Editing a nanobody against an archaeal cyclophilin-like protein

The target, a cyclophilin TM1367-like domain-containing protein from a Thermoprotei archaeon: MLLSEKLKVIEVYKGAPEAIRKIIFSNPKYRVEIEIPEEIFDRIGGEEKIAPGHELLFQISSEKIDPKDWDLYAWGLPYIIKEKEEGKKILISMGGLQCIITSSEKIDLKLMEKIYLMIKVL

The starting nanobody: QVQLVESGGGLVRPGGSLRLSCAASGSNVIISFMGWYRQAPGKQRELVARISYSGRTKYADSVKGRFTISRDNAKNAVYLQMNSLKPEDTAVYYCNAVSLEDDFEDYWGQGTQVTVSS

Backbone model:
Amino acid sequence: MLLSEKLKVIEVYKGAPEAIRKIIFSNPKYRVEIEIPEEIFDRIGGEEKIAPGHELLFQISSEKIDPKDWDLYAWGLPYIIKEKEEGKKILISMGGLQCIITSSEKIDLKLMEKIYLMIKVL
Amino acid sequence: QVQLVESGGGLVRPGGSLRLSCAASGSNVIISFMGWYRQAPGKQRELVARISYSGRTKYADSVKGRFTISRDNAKNAVYLQMNSLKPEDTAVYYCNAVSLEDDFEDYWGQGTQVTVSS
Repeated sequence: MLLSEKLKVIEVYKGAPEAIRKIIFSNPKYRVEIEIPEEIFDRIGGEEKIAPGHELLFQISSEKIDPKDWDLYAWGLPYIIKEKEEGKKILISMGGLQCIITSSEKIDLKLMEKIYLMIKVL
Repeated sequence: QVQLVESGGGLVRPGGSLRLSCAASGSNVIISFMGWYRQAPGKQRELVARISYSGRTKYADSVKGRFTISRDNAKNAVYLQMNSLKPEDTAVYYCNAVSLEDDFEDYWGQGTQVTVSS
């Protein structure tokens, strides 16, 4: 398990073009911005369940996880890791969609090594 | 935005102690790090101590063993216990908070004067 956190939704907005939703969620250790297809966003609860102040579980694993327990299950490749004194910023490609993680804690993500991303709406 | 309110500064004799306090209030910005910087006249602002949300600390070499940083996450407050104070600790002490927005955005208090003098 590379990361497993409960995070609060900060902002939800539509990308351009209109088929993409962008979700920003955070706690004091991690901030995540993720792009998901509008169809998937609607399937996992839409604006009723994913809105500022709502919470979700976010997990990253180097190994495949049983998707039955998760509302969103995807894989990605970290393609940029920016090291900072305060922590790091990691850009992850998910087949044309992006996940950006800003971390104040150590996280063992390696460039171009496949990872699995999971979201559970609470 | 985040507003930081410092307290606890003052005048103390060498060898004395002070405790600085700072609380963050305002907006929905989530604070990751909190800490203290200081600036003496004619010198650059320098890190004194910093503490992460999980409790990891960093101290300037000049204050190790004398100063202790701590944090109350429920109150978004940070504290600096300053013991065995020396004249060279005389400075304006600034509370600092760091969010994860915009690649670690800094917020600053107005500063509180600490004077260590006979």

The site is a patch of strands and loops rich in charged side chains, mainly target Ser26 to Arg31, Lys82 to Lys89 and Thr102 to Glu105. At the start, the binder's CDR1 loop lies against target Pro28, Glu86 and Ser104. CDR2 offers positive charges to target Glu85 and Glu105, while CDR3 brings hydrophobic side chains to target Thr102 and acidic ones to target Arg31, Lys84 and Lys89. Numbering runs sequentially along each chain and follows no antibody scheme.

All structures and binding changes here are computed, not measured in a laboratory. Each design is made from, and compared with, the best one so far, called the parent.

1. With p.Val98Ile/p.Glu105Gln, predicted binding is stronger. Both edits sit in CDR3, where neither original residue has a steady contact. The longer Ile98 just reaches target Glu86, and binder Gln105 drops a negative charge without engaging the target. Binder Asp103 also stops resting against target Lys84. These contacts do not explain the gain, but both edits carry forward.

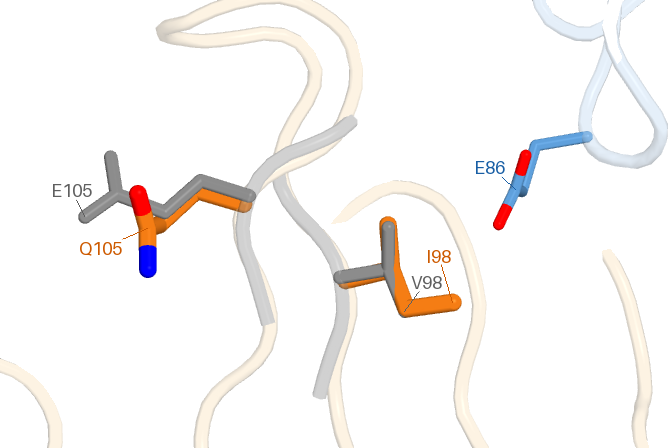
Binder edits p.Val98Ile/p.Glu105Gln with target Glu86, showing old side chains in gray, new ones in orange and the target in blue. Dashes in these pictures mark polar contacts in a single prediction; a bond that most other predictions lack is treated as absent in the text.

2. The pair p.Arg56Lys/p.Ile98Leu is predicted to weaken binding greatly. In CDR2, Arg56 hydrogen-bonds to the backbone of target Ser104 and forms a salt bridge with target Glu105. Lysine keeps the charge but holds neither contact, perhaps because it lacks arginine's reach and broad hydrogen-bonding tip. Binder Leu98 grazes target Glu86 as isoleucine does, so the edit at 56 is the likelier cause. The parent stays.

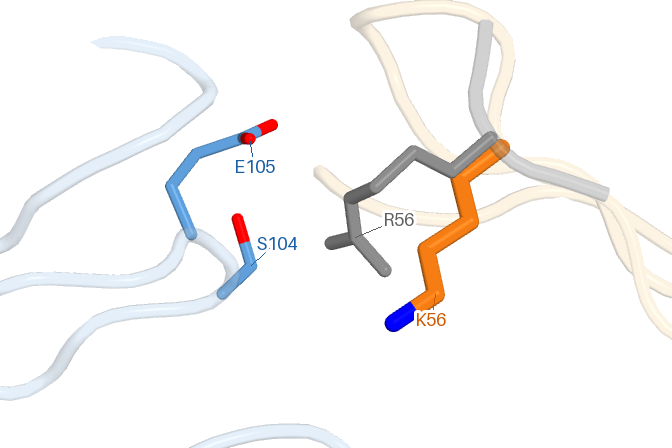
Binder edit p.Arg56Lys beside target Ser104 and Glu105.

3. For p.Ile30Asp/p.Tyr53Leu, predicted binding is much weaker. In the parent, Ile30 of CDR1 lies against target Ser26, Asn27 and Pro28, and Tyr53 of CDR2 covers target Pro28 and Lys29. The new design cannot be placed reliably on the target, so its contacts are unknown. Adding a charge and removing a ring around the same nonpolar proline may be the difficulty.

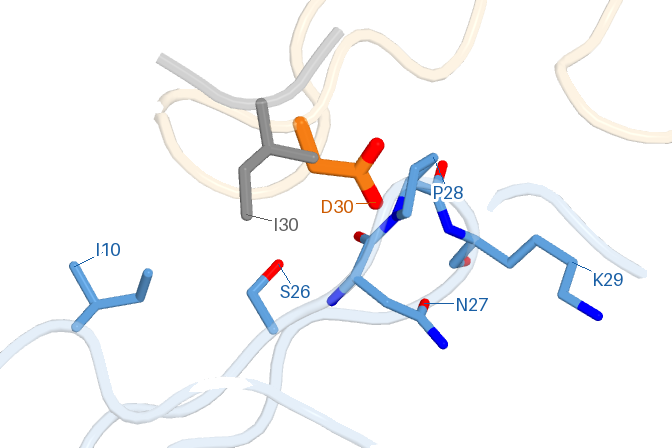
Binder edit p.Ile30Asp, laid onto the parent's pose, with target Ser26, Asn27 and Pro28.

4. Predicted binding is also far weaker with p.Ile30Gln/p.Phe104Tyr. Binder Gln30 stays against target Asn27 and Pro28 and hydrogen-bonds to Ser26. In CDR3, Phe104 touches target Lys84, Glu86, Gly87 and Thr102, but tyrosine keeps only Thr102, suggesting that its hydroxyl fits poorly. Binder Ser32, Leu100 and Asp103 lose contacts too. Binder Arg50 gains a salt bridge to target Glu86, and binder Glu101 meets target Ile10, evidently without compensating.

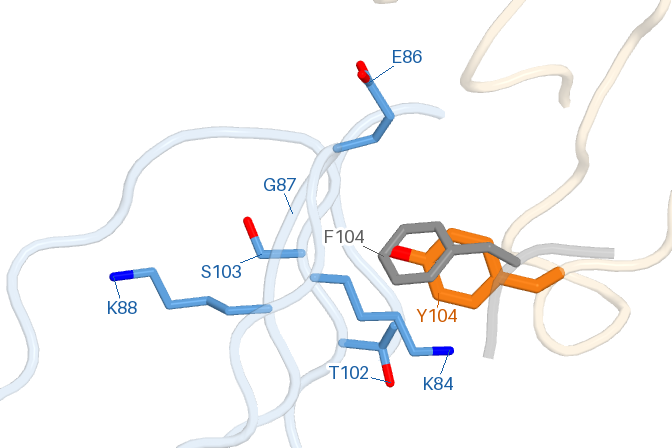
Binder edit p.Phe104Tyr among target Lys84, Glu86, Gly87 and Thr102.

5. The CDR1 edits p.Ile30Gly/p.Phe33Trp are predicted to strengthen binding. Binder Phe33 rests against target Glu86 and Ser104. Tryptophan, whose ring carries an NH donor, gives up Ser104 but stays on Glu86 and hydrogen-bonds to its backbone. Binder Gly30 retains only a light touch on target Pro28, binder Ser32 loses its hydrogen bonds to target Pro28 and Ser104, and binder Val29 now meets target Ile10. Glycine may let the loop resettle, though neither edit is tested alone. This design becomes the parent.

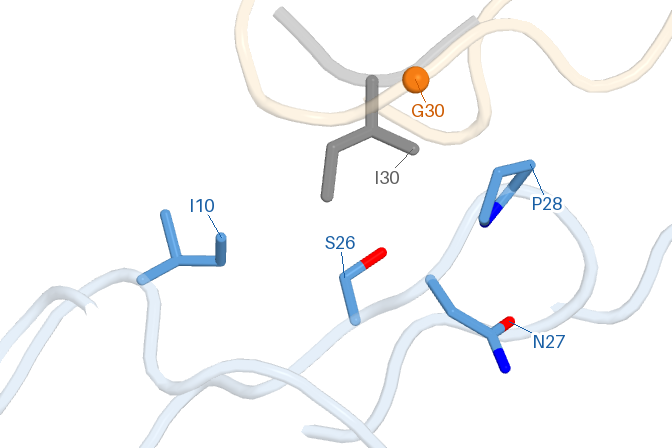
Binder edit p.Ile30Gly with target Ile10, Ser26, Asn27 and Pro28.

6. With p.Val29Ala/p.Asp103Tyr, predicted binding is stronger again. In CDR3, Asp103 has a salt bridge to target Lys89. Tyrosine gives that up, lies against target Lys82, Lys84, Lys88 and Lys89, and hydrogen-bonds to the backbone of target Lys82 and Glu83, while its own backbone still bonds to Lys84. Lysines have long hydrocarbon stems, which may suit a ring here. Binder Ala29 keeps the contact with target Ile10, binder Arg50 gains a salt bridge to target Glu86, and binder Phe104 reaches target Ser104. Both edits are kept.

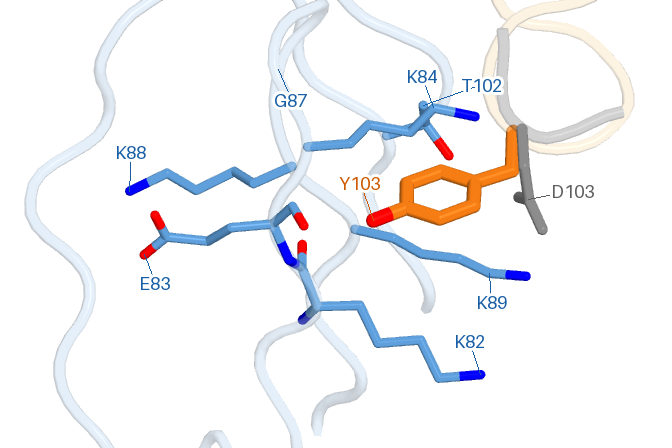
Binder edit p.Asp103Tyr among target Lys82, Glu83, Lys84, Lys88 and Lys89.

7. Combining p.Tyr53Ala/p.Phe104Leu makes predicted binding far weaker. The parent's Phe104 now spans target Lys84, Glu86, Gly87 and Thr102 to Ser104, a surface that leucine may be too small to cover. Alanine also removes the ring over target Pro28 and Lys29. No dependable complex emerges, and either loss could be responsible.

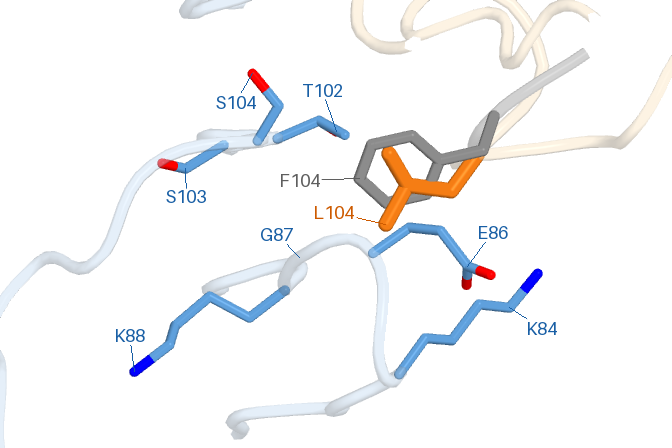
Binder edit p.Phe104Leu with target Lys84, Glu86, Gly87 and Thr102 to Ser104.

8. The edits p.Tyr53Gln/p.Phe104Gln are predicted to weaken binding sharply. The same CDR2 and CDR3 rings become flexible, polar amides, and the binder's placement is uncertain. Glutamine can form hydrogen bonds, but these positions supply packing in the parent, which a flat aromatic face probably does better.

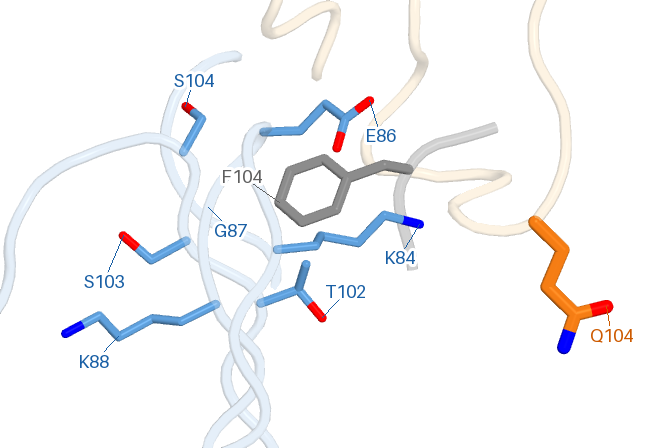
Binder edit p.Phe104Gln, overlaid on the parent's pose, near target Glu86, Gly87 and Thr102.

9. Predicted binding is much weaker for p.Arg50Pro/p.Phe104Leu. The parent's Arg50, in CDR2, forms salt bridges with target Glu85 and Glu86. Proline cannot pair with that acidic loop and may distort the binder's backbone. With the ring at binder position 104 also gone and no trustworthy structure to inspect, the effects cannot be separated.

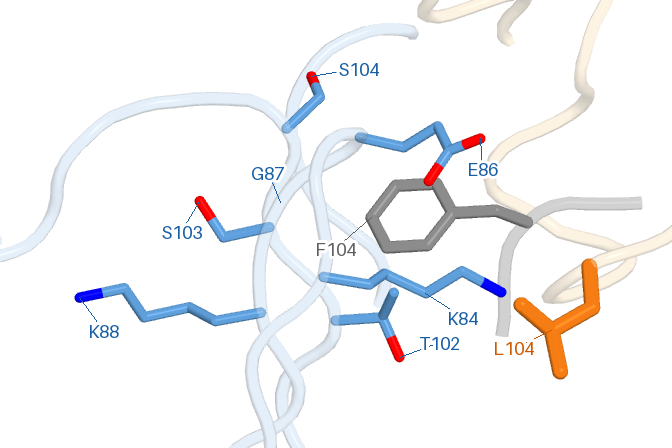
Binder edit p.Phe104Leu, set on the parent's pose, near target Lys84, Gly87 and Thr102.

10. With p.Ser54Arg/p.Tyr103Asp, predicted binding is far weaker. In CDR2, a bulky arginine replaces the small serine that hydrogen-bonds to target Glu105. In CDR3, aspartate removes the ring from the target's lysines. The binder finds no clear position. Since earlier parents settle on the target with Asp103, crowding by Arg54 may contribute, despite its complementary charge.

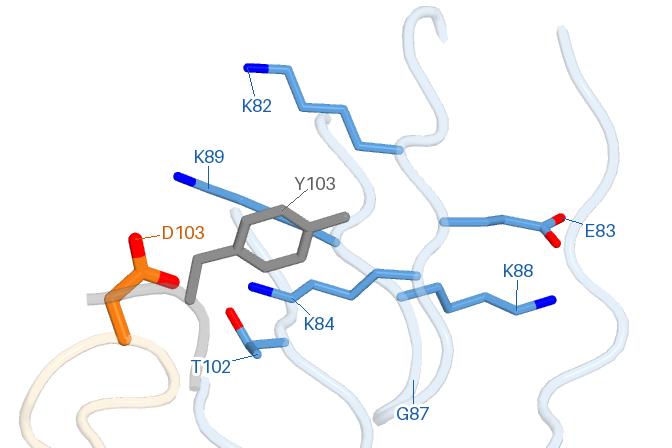
Binder edit p.Tyr103Asp, laid onto the parent's pose, with target Lys82, Lys84 and Lys89.

11. The pair p.Ser52Lys/p.Phe104Arg is predicted to weaken binding severely. Ser52 in CDR2 only brushes target Glu105, while binder Phe104 fits against target Gly87, Thr102 and their neighbors. The new arrangement is unresolved. Although the target has acids nearby, lysine may lack room, and arginine would bring a positive charge close to target Lys84.

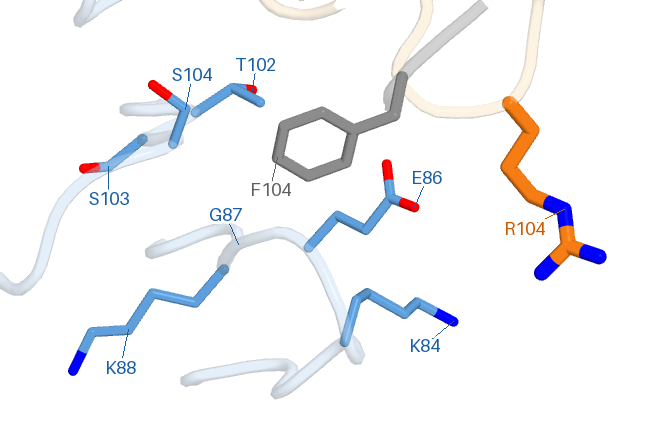
Binder edit p.Phe104Arg among target Lys84, Glu86, Gly87 and Thr102.

12. For p.Ile31His/p.Tyr103Trp, predicted binding is much weaker. Binder Trp103 still lies along the target's lysines and keeps the backbone bond to Lys84, but loses tyrosine's hydrogen bonds to the backbone of target Lys82 and Glu83. That suggests the hydroxyl matters as well as the ring. CDR1 may share the blame: His31 skims target Pro28 as isoleucine does, yet binder Asn28 and Ala29 let go of target Lys8 and Ile10. Binder Phe104 also loses target Ser103.

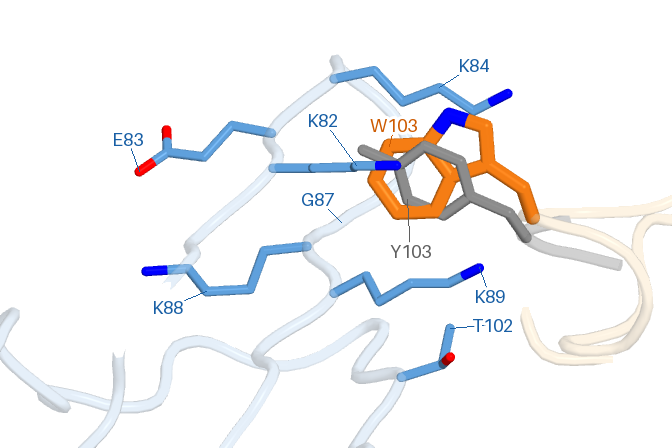
Binder edit p.Tyr103Trp beside target Lys82, Glu83, Lys84 and Lys89.

13. Introducing p.Ser32Gly/p.Phe104Ile leaves predicted binding far weaker. Ser32 in CDR1 has only glancing contact with target Pro28 and Ser104, though glycine could loosen the loop. Isoleucine keeps binder position 104 hydrophobic, but its branched shape may not lie across target Gly87 as a ring does. The modelled complex is too uncertain to confirm either idea.

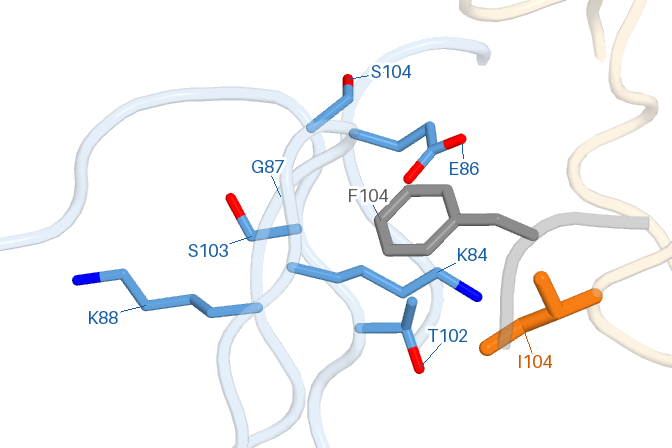
Binder edit p.Phe104Ile, overlaid on the parent's pose, with target Gly87, Thr102 and Ser104.

14. The edits p.Tyr53Trp/p.Leu100Phe are predicted to weaken binding greatly. Leu100 in CDR3 nestles against target Lys29, Tyr30, Arg31 and Thr102, and binder Tyr53 also touches that lysine. Enlarging both side chains may overfill this part of the interface, although the new contacts cannot be established.

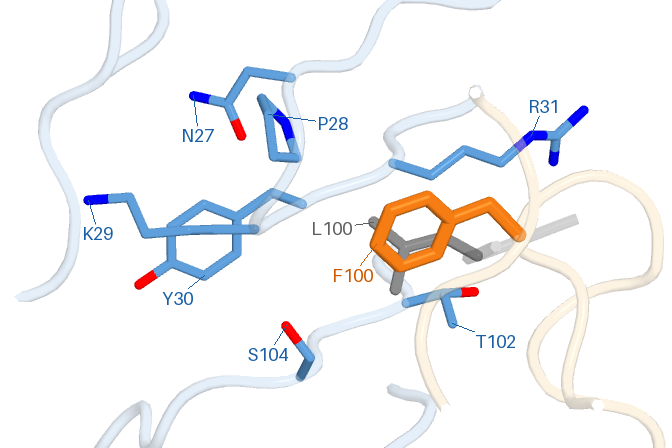
Binder edit p.Leu100Phe with target Lys29, Tyr30, Arg31 and Thr102.

15. Predicted binding is far weaker with p.Leu100Asn/p.Phe104His. In the parent, these CDR3 residues form a hydrophobic cover around target Thr102. Asparagine and histidine roughly preserve their shapes but are more polar, and so probably costlier to bury. The design has no convincing placement on the target.

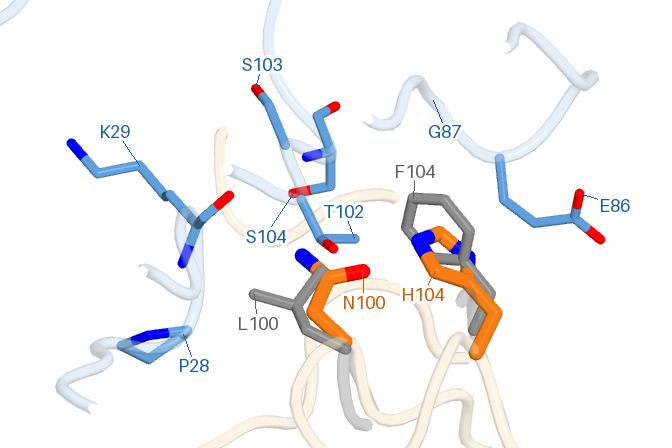
Binder edits p.Leu100Asn/p.Phe104His, set on the parent's pose, near target Lys29, Gly87 and Thr102.

16. With the CDR2 edits p.Arg50Gly/p.Tyr53Trp, predicted binding is much weaker. Glycine removes the side chain that pairs with target Glu85 and Glu86, while tryptophan would need more room at target Pro28 and Lys29. How this design would sit is unclear. Trp53 again comes with another edit, so its own cost is unknown.

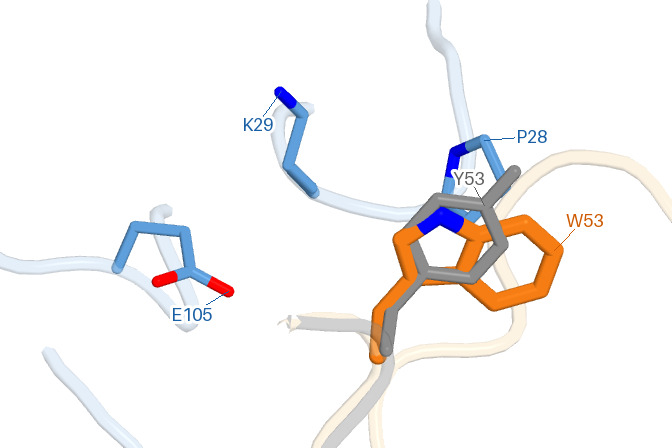
Binder edit p.Tyr53Trp, laid onto the parent's pose, with target Pro28, Lys29 and Glu105.

17. In CDR1, p.Asn28Ile/p.Ser32Ile is predicted to weaken binding sharply. Binder Asn28 bonds to target Lys8 through its backbone, which isoleucine could in principle also do, and binder Ser32 only skirts target Pro28 and Ser104. No reliable pose results, and these modest contacts do not explain so large a loss. Bulky, branched side chains might reshape the loop.

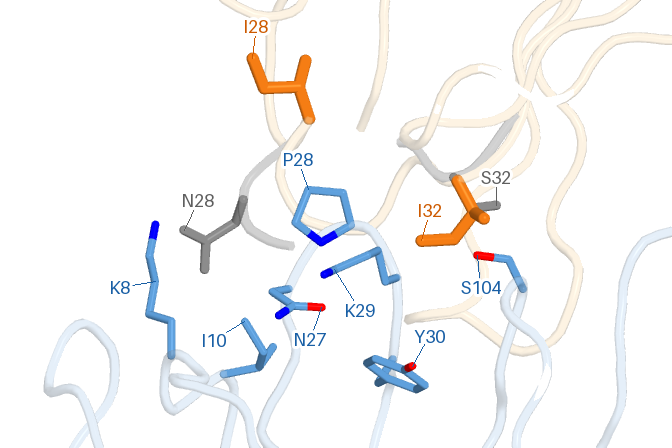
Binder edits p.Asn28Ile/p.Ser32Ile, overlaid on the parent's pose, with target Lys8, Pro28 and Ser104.

18. For p.Leu100Pro/p.Phe104Val, predicted binding is far weaker. Both CDR3 side chains around target Thr102 shrink, and proline also constrains the backbone. The bound geometry is left in doubt, but the result suggests that nonpolar character is not enough without the reach and shape of the original residues.

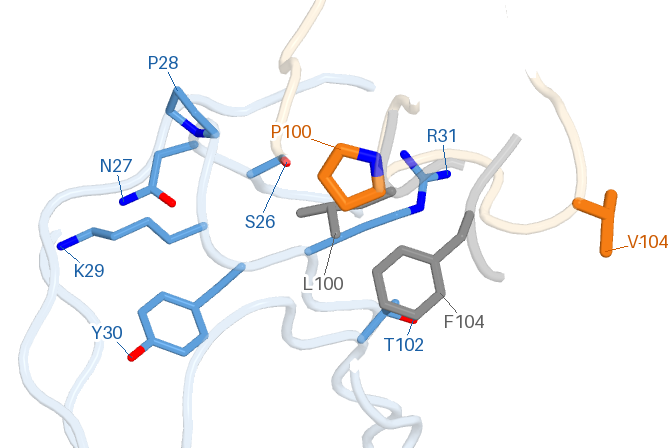
Binder edits p.Leu100Pro/p.Phe104Val, set on the parent's pose, near target Lys29, Tyr30, Arg31 and Thr102.

19. The pair p.Ile31Val/p.Glu101Leu gives much weaker predicted binding. Before and after, CDR1 position 31 lightly touches target Pro28 and CDR3 position 101 grazes target Arg31, though leucine offers that arginine no opposite charge. The visible losses lie elsewhere: binder Asn28, Ala29 and Leu100 part from target Lys8, Ile10 and Thr102, respectively. The edited residues may help position their neighbors. The parent is unchanged.

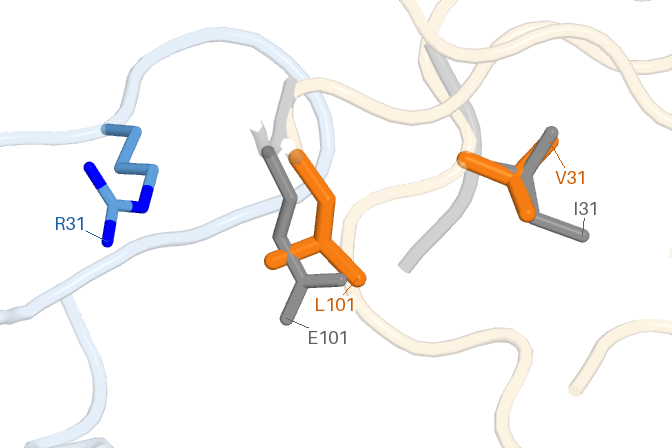
Binder edits p.Ile31Val/p.Glu101Leu with target Arg31.

The best design overall is design 6, which carries p.Val29Ala/p.Ile30Gly/p.Phe33Trp/p.Val98Ile/p.Asp103Tyr/p.Glu105Gln. Its predicted binding is far stronger than the starting nanobody's, and its interface is modelled with confidence.

Its sequence: QVQLVESGGGLVRPGGSLRLSCAASGSNAGISWMGWYRQAPGKQRELVARISYSGRTKYADSVKGRFTISRDNAKNAVYLQMNSLKPEDTAVYYCNAISLEDYFQDYWGQGTQVTVSS

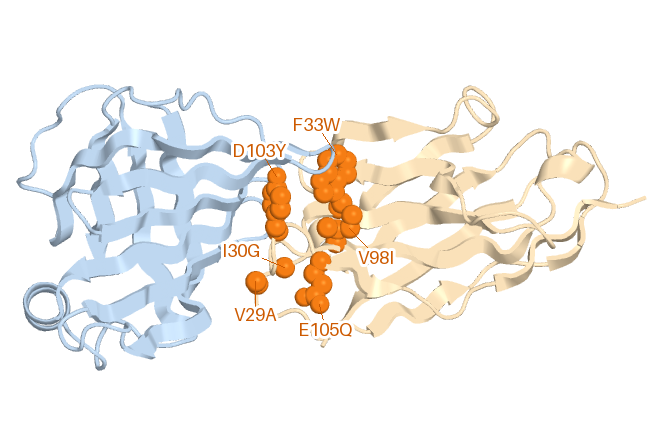
The whole final complex, with the target in pale blue, the binder in pale orange and side chains that differ from the start as orange spheres.

So what does this target want from a binder? Because the edits come in pairs, preferences at single positions are inferences. In CDR3, the predictions favor Tyr103, with a ring for the target's lysine stems and a hydroxyl for the nearby backbone. They also favor closely fitting hydrophobic residues around target Thr102, namely binder Leu100 and Phe104. Every design that replaces either has much weaker predicted binding.

In CDR2, the predictions favor positive charges facing the target's acidic loops: binder Arg50 at target Glu85 and Glu86, binder Lys58 at target Glu85, and binder Arg56, alongside the small, polar Ser54, at target Glu105. Binder Tyr53 supplies a ring for target Pro28 and Lys29. In CDR1, they favor Trp33 bonding to the backbone of target Glu86, together with small residues at 29 and 30 in a loop that reaches target Lys8 and Ile10.

The changes to avoid, as far as these predictions go, are removing the CDR2 arginines, resizing the main packing residues or making them more polar, and swapping binder Tyr103 for a side chain that loses its hydrogen bonds. Lightly touching binder positions such as 31, 32 and 101 also deserve care, since they may hold the loops in place.